Interviewer: How does a small helical binder grip a surface that mixes flat aromatic rings with flexible, positively charged side chains?

Designer: The rings need close nonpolar cover, while the charges need polar partners. That is the problem posed by bacterial very short patch repair endonuclease. Every structure and binding outcome here comes from computation, with nothing measured.

Interviewer: The target sequence is: MVDTLTAAERSHRMSLIRSRNTGPELALRRALHAKGLRYRIHFRGLPGKPDIVFTRRRVVVFVNGCFWHGHKCPTGHIPKSNSAFWKNKVETNRKRDARNIRALRAAGWKVIVVWECGLRNRLAIGATAASVAGRIVTRGWPSPKY

The starting binder is: VEEIIRQMKETLDEMADAKEDYEQANKDVKKTSGGDGRFEKRIRDSALRQYEERELEYEELADELRKALQ

Modelled complex:
């Protein structure tokens, strides 16, 4: 890795890491919260480490980068240079995504995937939040088995 | 304790994957010295961010392990 960083450069990098939940994902979460939906983030106990977890409704939301997860949109385009490497990387990610989604669904979770291109600006974020909220609410509460 | 260790191992694997992506993307950026390189730089920066996020997660798990062993 970049192990030649000074202390100041390391501090700057850590500041950038701390901002990982800023911008579009944060705006999506705020919009969902404003609609009365309560969630957990950084929930590590589930396959694929979903970005947003609605534990009581058993719904998970993944916020996927279009390039890394192979979305069929202009943002998901694989550059021609070194395309074999990047195609293999994306295919590996797609296989992992499919495995995680199957495991989550087998455990009774509803899985919603949000693509980064649907969070491009304020209008898109609002439309995406409304769509996601509707899908969560229409699931209803899972029936207890006992 | 066993679950924390398992997650730490998984996080290390994810860091190694992100490092590989960064190294390849960085080579791609250097090859585009006469061109735009915008896609290559975006991929490089994204891979670095992924590595750093996994590094932070690893540090958090290490703290959890230390507390669990007290």
């Amino acid at each position: 890795m970049v192990d030649t960083l000074t202390a100041a450069e390391r501090s700057h990098r850590m500041s950038l890491i701390r901002s990982r939940n800023t911008g579009p994902e944060l705006a999506l979460r705020r919009a969902l919260h404003a609609k009365g939906l309560r969630y957990r983030i950084h929930f590590r106990g589930l396959p694929g480490k979903p970005d947003i977890v609605f534990t009581r409704r058993r719904v998970v939301v993944f916020v996927n980068g279009c390039f890394w997860h192979g979305h069929k949109c202009p943002t998901g385009h694989i550059p021609k240079s070194n395309s074999a490497f990047w195609k293999n990387k994306v295919e590996t990610n797609r296989k992992r995504d499919a495995r995680n989604i199957r495991a989550l669904r087998a455990a009774g979770w509803k899985v919603i995937v949000v693509w980064e291109c649907g969070l491009r600006n304020r209008l898109a974020i609002g439309a995406t939040a409304a769509s996601v909220a509707g899908r969560i609410v229409t699931r209803g509460w899972p029936s207890p088995k006992y | 304790v066993e679950e924390i260790i398992r997650q730490m191992k998984e996080t290390l694997d994810e860091m190694a994957d992100a490092k590989e992506d960064y190294e390849q993307a960085n080579k791609d950026v250097k090859k585009t010295s006469g061109g735009d390189g915008r896609f290559e730089k975006r991929i490089r920066d994204s891979a670095l961010r992924q590595y750093e996020e996994r590094e932070l997660e690893y540090e958090e798990l290490a703290d959890e392990l230390r507390k669990a062993l007290q």

How do they meet?

Designer: The binder has two helices. Asp21, Gln24 and Ala25 on the first, with Ile43 and Ser46 on the second, surround target Trp68 and Trp86. Binder glutamates pair with target Arg13, Arg44 and Lys49. Each mutant is compared with the working design, the best so far.

Interviewer: What happens with Gln24→Glu/Arg49→Met/Glu59→Leu/Glu60→Asp?

Designer: Predicted binding is about the same, so the working design stays. Glu24, shaped like glutamine, still hydrogen-bonds to target Asn82 and lies against Phe85 and Trp86. The binder shifts, and Leu59 reaches target Arg10 while Tyr51 leaves target Met1.

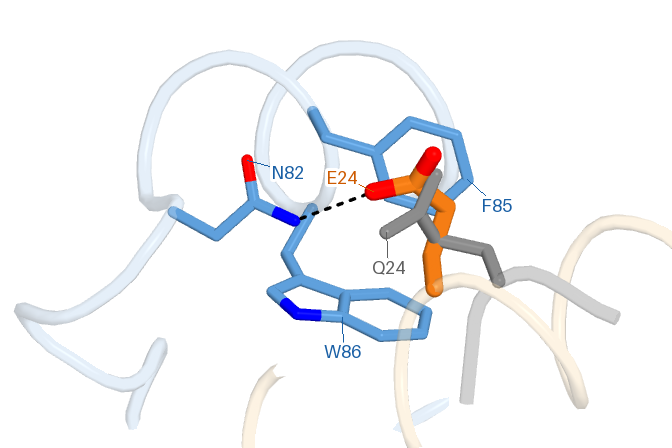
Gln24→Glu beside target Asn82, Phe85 and Trp86, with the old side chain gray, the new one orange and the target blue. In every panel, a dashed line is a polar contact in that particular model; the text goes by what most predictions agree on, which may be fewer bonds.

Interviewer: And Thr11→Gln/Asp21→Ile/Gln24→His/Gln50→Trp?

Designer: It is predicted to bind far more weakly, with no reliable placement on the target. Isoleucine cannot replace Asp21's salt bridge to target Lys89, and tryptophan may crowd target Trp68, but both explanations are guesses.

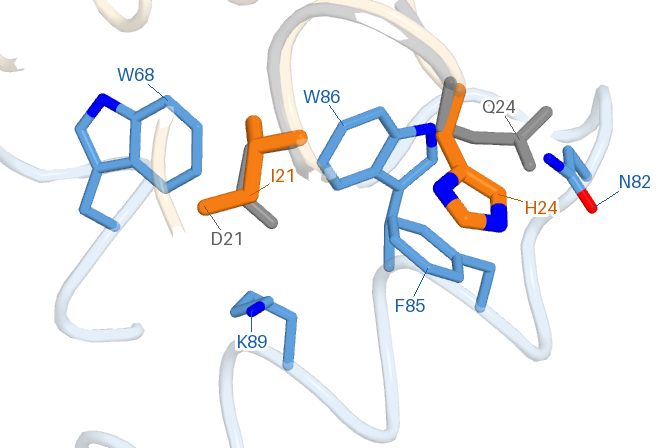
Asp21→Ile/Gln24→His overlaid on the earlier pose, near target Trp68, Asn82, Phe85, Trp86 and Lys89.

Interviewer: What about Glu20→Asp/Asp21→Glu/Ile43→Met/Glu53→Val?

Designer: These are predicted to destabilize the complex greatly, again leaving its arrangement uncertain. Ile43 normally nestles among target Phe67, Trp68, Pro79 and Trp86. Flexible methionine may fill that space poorly, though any of the four mutations could contribute.

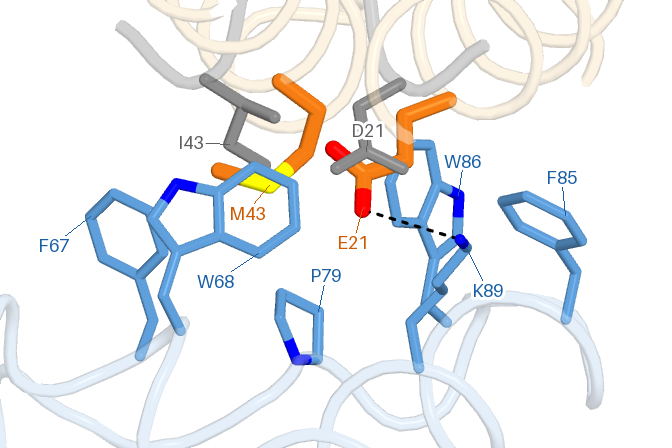
Asp21→Glu/Ile43→Met with target Phe67, Trp68, Pro79, Trp86 and Lys89.

Interviewer: How does Gln50→Tyr/Glu57→Trp fare?

Designer: It is predicted to bind more weakly. Tyr50 loses glutamine's contact with target Trp68. Trp57 rests against target His42, Arg44 and Lys49 but gives up the Lys49 salt bridge, and the added bulk apparently fails to compensate.

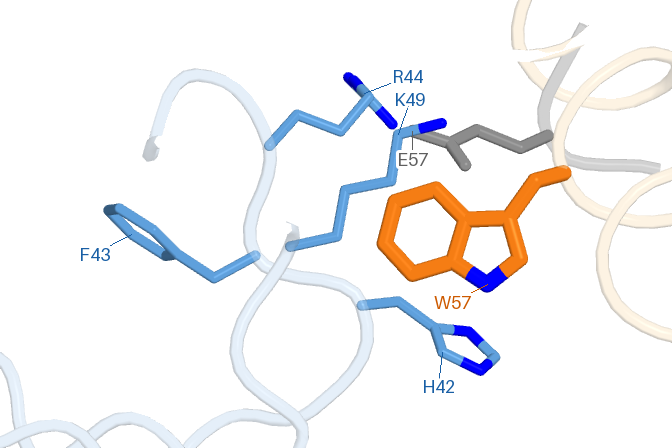
Glu57→Trp near target His42, Arg44 and Lys49.

Interviewer: And Asp21→Glu/Glu53→Tyr?

Designer: The pair is predicted to destabilize the complex. Glu21 keeps the salt bridge to target Lys89, and Tyr53 adds a hydrogen bond to target His42. However, Ile43 loses target Pro79 and Tyr51 loses target Met1, so the longer side chains may disturb packing elsewhere.

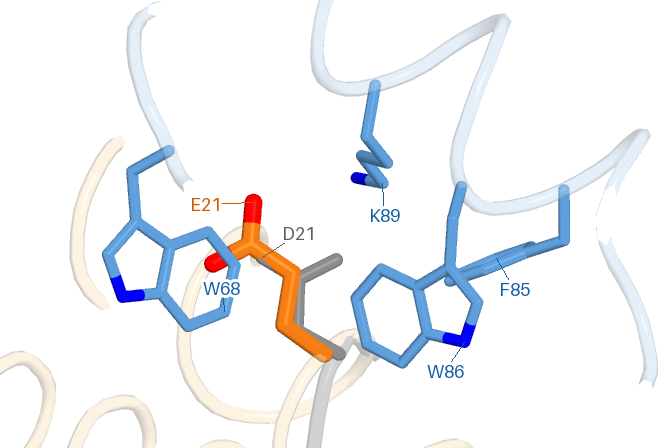
Asp21→Glu among target Trp68, Phe85, Trp86 and Lys89.

Interviewer: What does Gln24→Met/Asp36→Glu/Arg49→Thr do?

Designer: It is predicted to bind more tightly and becomes the working design. Met24 trades the hydrogen bond to target Asn82 for nonpolar packing, which should suit neighboring Phe85 and Trp86. Thr49 hydrogen-bonds to target Arg13, where arginine had no lasting contact, while Glu36 stays free. Binder Tyr22 also gains a hydrogen bond to target Thr4, and Glu60 a salt bridge to target Arg20.

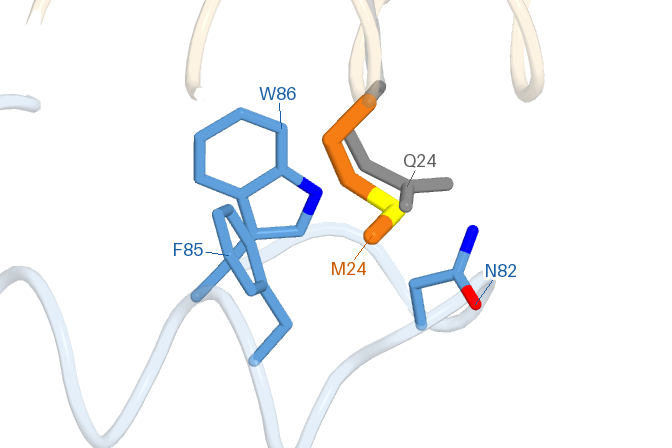
Gln24→Met beside target Asn82, Phe85 and Trp86.

Interviewer: What about Phe39→Arg/Leu48→Ile/Glu53→Ile?

Designer: Weaker binding is predicted. Arg39 hydrogen-bonds to the backbone of target His77 but abandons the packing against Phe67 and Pro79. Ile48 loses leucine's hold on target Met1, Leu5 and Arg13. Ile53 reaches target Met14 and Ile17, yet the binder shifts and Tyr22 lets go of the target's N-terminus.

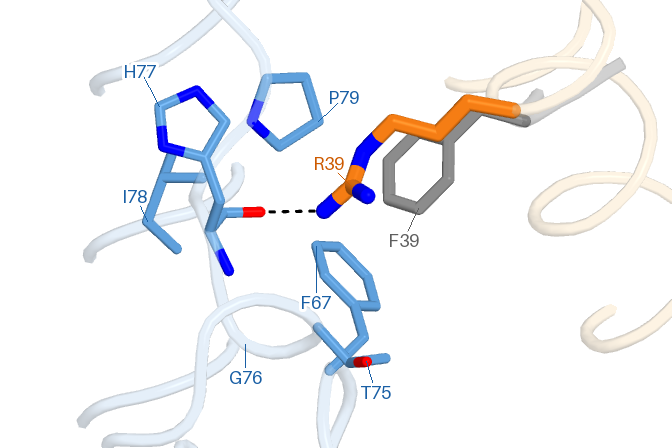
Phe39→Arg near target Phe67, His77, Ile78 and Pro79.

Interviewer: And Glu20→Met/Asp21→Ile/Met24→Lys/Gln50→Trp?

Designer: The mutant is predicted to bind much more weakly, and no trustworthy pose emerges. Removing two acids and adding a lysine near target Lys89 looks electrostatically unfavorable. Ile21 and Trp50 also appeared together in an earlier large loss, so their effects remain entangled.

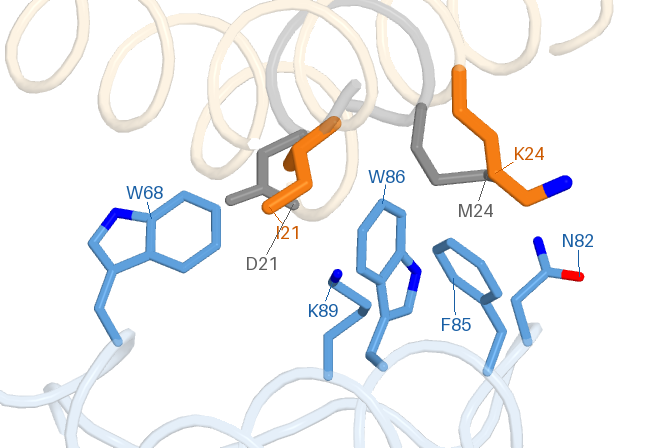
Asp21→Ile/Met24→Lys near target Trp68, Asn82, Phe85, Trp86 and Lys89.

Interviewer: How about Gln7→Glu/Asp21→Glu/Ser46→Gly/Gln50→Arg?

Designer: This set is predicted to destabilize the complex severely. Glu7 gains a salt bridge to target Arg44, and Glu21 retains its contacts. But Gly46 loses serine's hydrogen bond and packing with target Trp68, Arg50 only grazes that ring, and the binder moves. Uncovering Trp68 plausibly outweighs the new charge pairing.

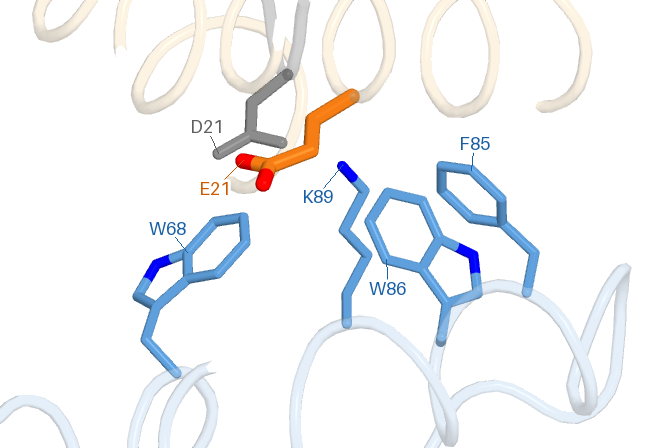
Asp21→Glu with target Trp68, Phe85, Trp86 and Lys89.

Interviewer: What comes of Phe39→Met/Glu40→Gln?

Designer: It is predicted to stabilize the complex, and both mutations enter the working design. Met39 keeps target Pro79 while releasing Phe67, and Gln40 packs against Pro79 where glutamate had no stable contact. Binder Glu36 now hydrogen-bonds to the backbone of target Lys80. The pair may follow this loop's contour better.

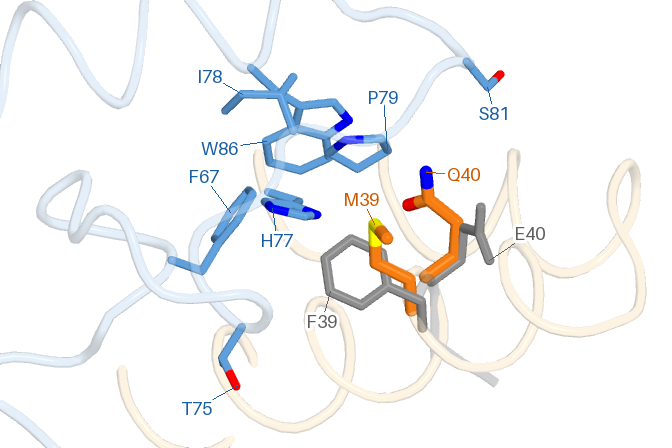
Phe39→Met/Glu40→Gln near target Phe67, His77, Pro79 and Ser81.

Interviewer: And Ala47→Ile/Gln50→Met/Leu61→Asn?

Designer: It is predicted to bind far more weakly. Ile47 and Met50 add packing on target Trp68, and Asn61 swaps packing on target Arg44 for a hydrogen bond. Meanwhile, binder Glu14 and Glu20 lose salt bridges to target Lys49 and Lys89. Extra bulk by Trp68 may push the first helix out of position.

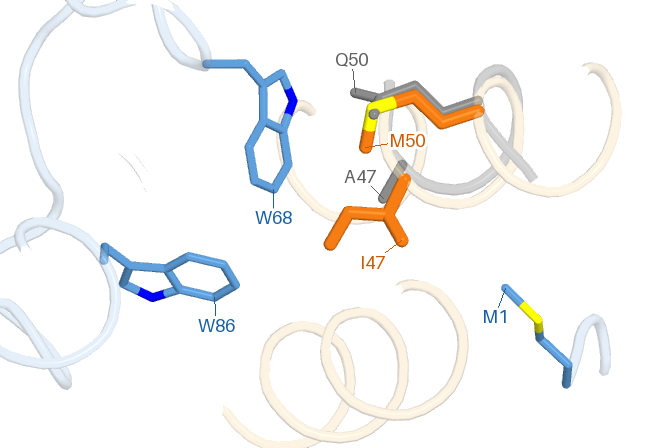
Ala47→Ile/Gln50→Met near target Met1, Trp68 and Trp86.

Interviewer: What about Asp21→Gln/Tyr22→Phe/Glu55→Arg/Glu60→His?

Designer: The complex is predicted to be strongly destabilized. Gln21, Arg55 and His60 forfeit salt bridges to target Lys89, Arg10 and Arg20, respectively. Phe22 still touches target Met1 but loses the hydrogen bonds to its backbone and to Thr4. Shedding so many polar partners together probably explains the drop.

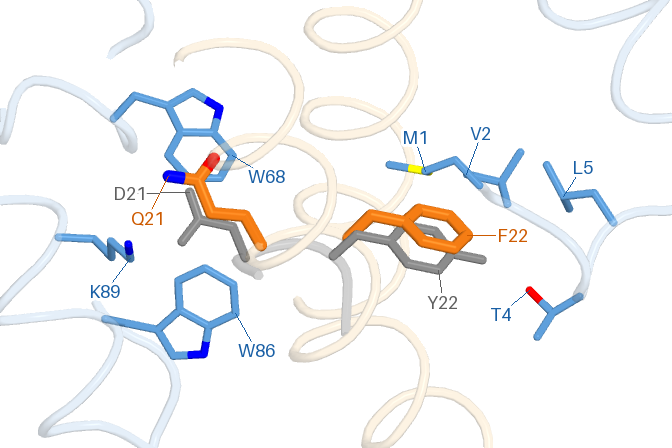
Asp21→Gln/Tyr22→Phe with target Met1, Val2, Thr4, Trp68, Trp86 and Lys89.

Interviewer: How does Tyr22→Ile/Met39→Val compare?

Designer: This mutant is predicted to bind more weakly. Ile22 touches target Met1 without tyrosine's hydrogen bonds, and binder Lys19, Leu48 and Tyr51 all lose Met1. Val39 scarcely reaches target Pro79. Both replacements seem too short.

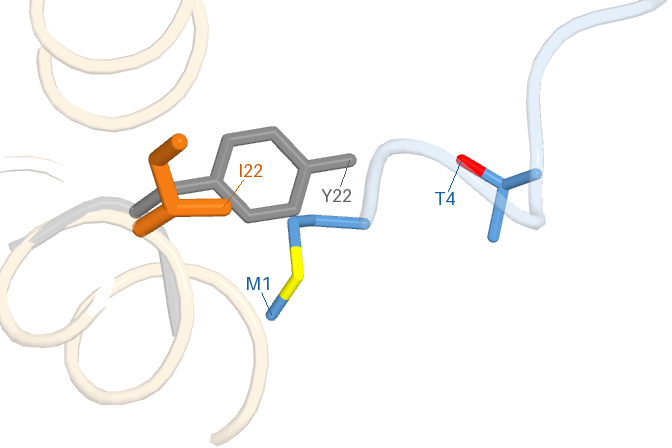
Tyr22→Ile beside target Met1 and Thr4.

Interviewer: And Asp28→Trp/Thr32→Val?

Designer: Predicted stability hardly changes, so neither is kept. Trp28 replaces hydrogen bonds to target Ser81 and Asn82 with packing, and Val32, in the binder's loop, just brushes Ser81. Binder Glu36 and Gln40 gain hydrogen bonds to Ser81, but Gln40 leaves target Pro79, suggesting an even trade.

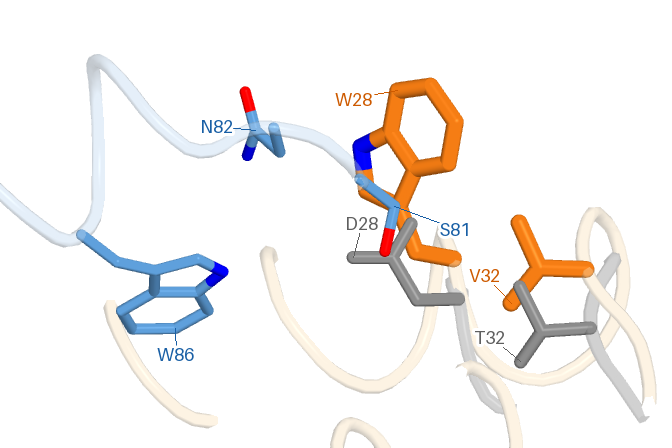
Asp28→Trp/Thr32→Val near target Ser81, Asn82 and Trp86.

Interviewer: What happens with Ala47→Thr/Gln50→Asp/Glu64→Lys?

Designer: It is predicted to bind much more weakly. Thr47 still meets target Trp68, while Asp50 makes no lasting contact. Lys64 removes a salt bridge to target Arg44, which binder Leu61 also leaves. Reversing the charge beside that arginine is a likely contributor.

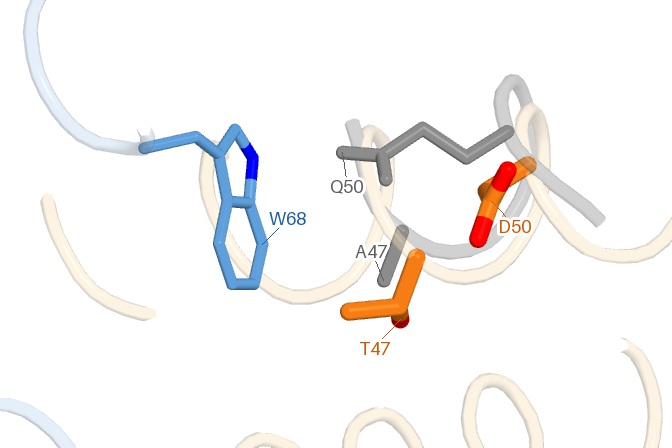
Ala47→Thr/Gln50→Asp beside target Trp68.

Interviewer: And Val1→Pro/Asp21→Asn/Asp28→Trp/Gly37→Arg?

Designer: These are predicted to stabilize the complex, giving a new working design. Asn21 keeps aspartate's size and packing against target Trp68 and Trp86, with a hydrogen bond to Lys89 replacing the salt bridge. Trp28 again covers target Ser81 and Asn82, but it brought no gain alongside Val32. Pro1 and Arg37 have no steady contacts, so the source of the improvement is unclear.

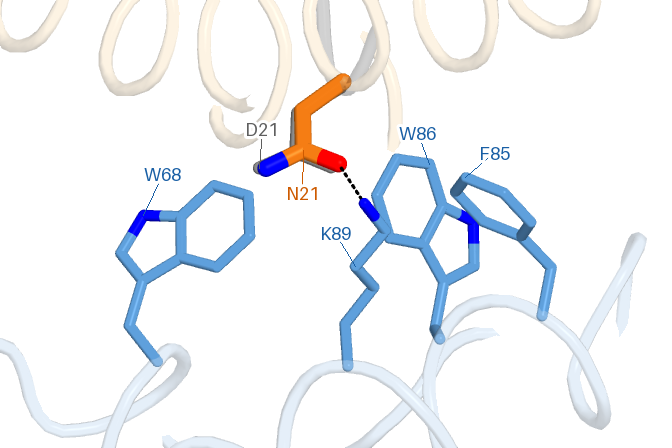
Asp21→Asn among target Trp68, Phe85, Trp86 and Lys89.

Interviewer: What about Tyr22→Leu/Ala47→Arg/Glu59→Gln?

Designer: The prediction is for weaker binding, so the working design stands. Leu22 loses both target Met1 and Thr4. Arg47 lies against target Trp68, but binder Ile43 loses that ring, possibly through crowding. Position 59 remains out of contact.

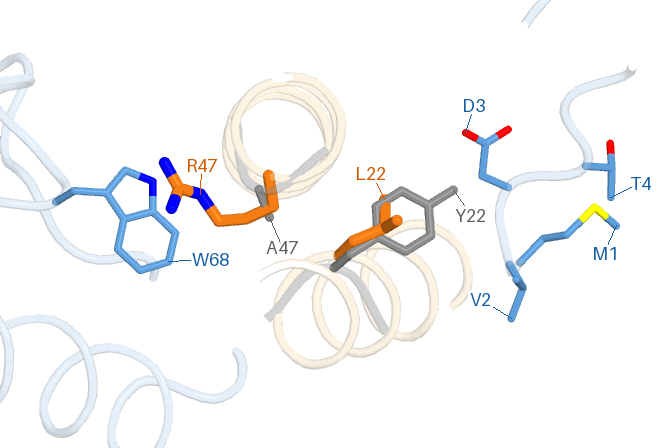
Tyr22→Leu/Ala47→Arg near target Met1, Thr4 and Trp68.

Interviewer: Which design comes out best overall?

Designer: The one carrying Val1→Pro/Asp21→Asn/Gln24→Met/Asp28→Trp/Asp36→Glu/Gly37→Arg/Phe39→Met/Glu40→Gln/Arg49→Thr. It is predicted to bind far more tightly than the start, with a confidently modelled interface.

Its sequence is: PEEIIRQMKETLDEMADAKENYEMANKWVKKTSGGERRMQKRIRDSALTQYEERELEYEELADELRKALQ

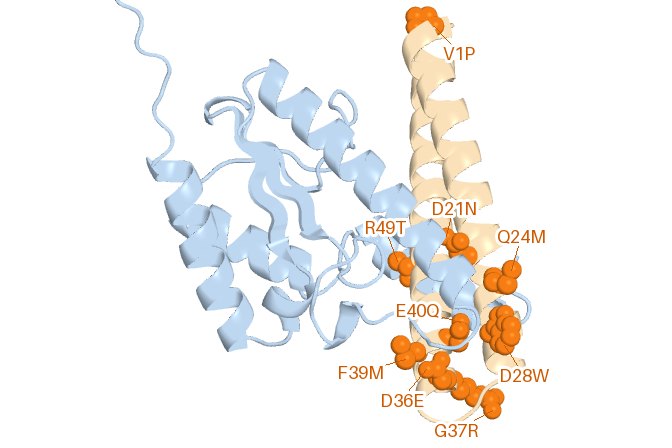
The final complex, with the target pale blue, the binder pale orange and side chains that differ from the start as orange spheres.

Interviewer: So what does this target want from a binder?

Designer: The predictions favor a snug fit around target Trp68, Phe85 and Trp86, supplied by nonpolar Met24, Ala25 and Ile43 with polar Ser46 and Gln50. Position 21 seems to need a short polar side chain that engages target Lys89, since charge proves dispensable but isoleucine, glutamate and glutamine appear only in losing mutants.

Binder Glu36, Met39 and Gln40 hold the target loop around Pro79 through packing and hydrogen bonds. Tyr22 offers a ring to target Met1 and a hydroxyl to Thr4, while Leu48 and Thr49 meet target Arg13. Binder acids at 14, 17, 20, 52, 57, 60 and 64 pair with the target's lysines and arginines.

The predictions argue against stripping away those acids, replacing Tyr22 or Gln50, or enlarging Ala47. Because the mutations always come in groups, these are patterns, and no single residue's effect is isolated.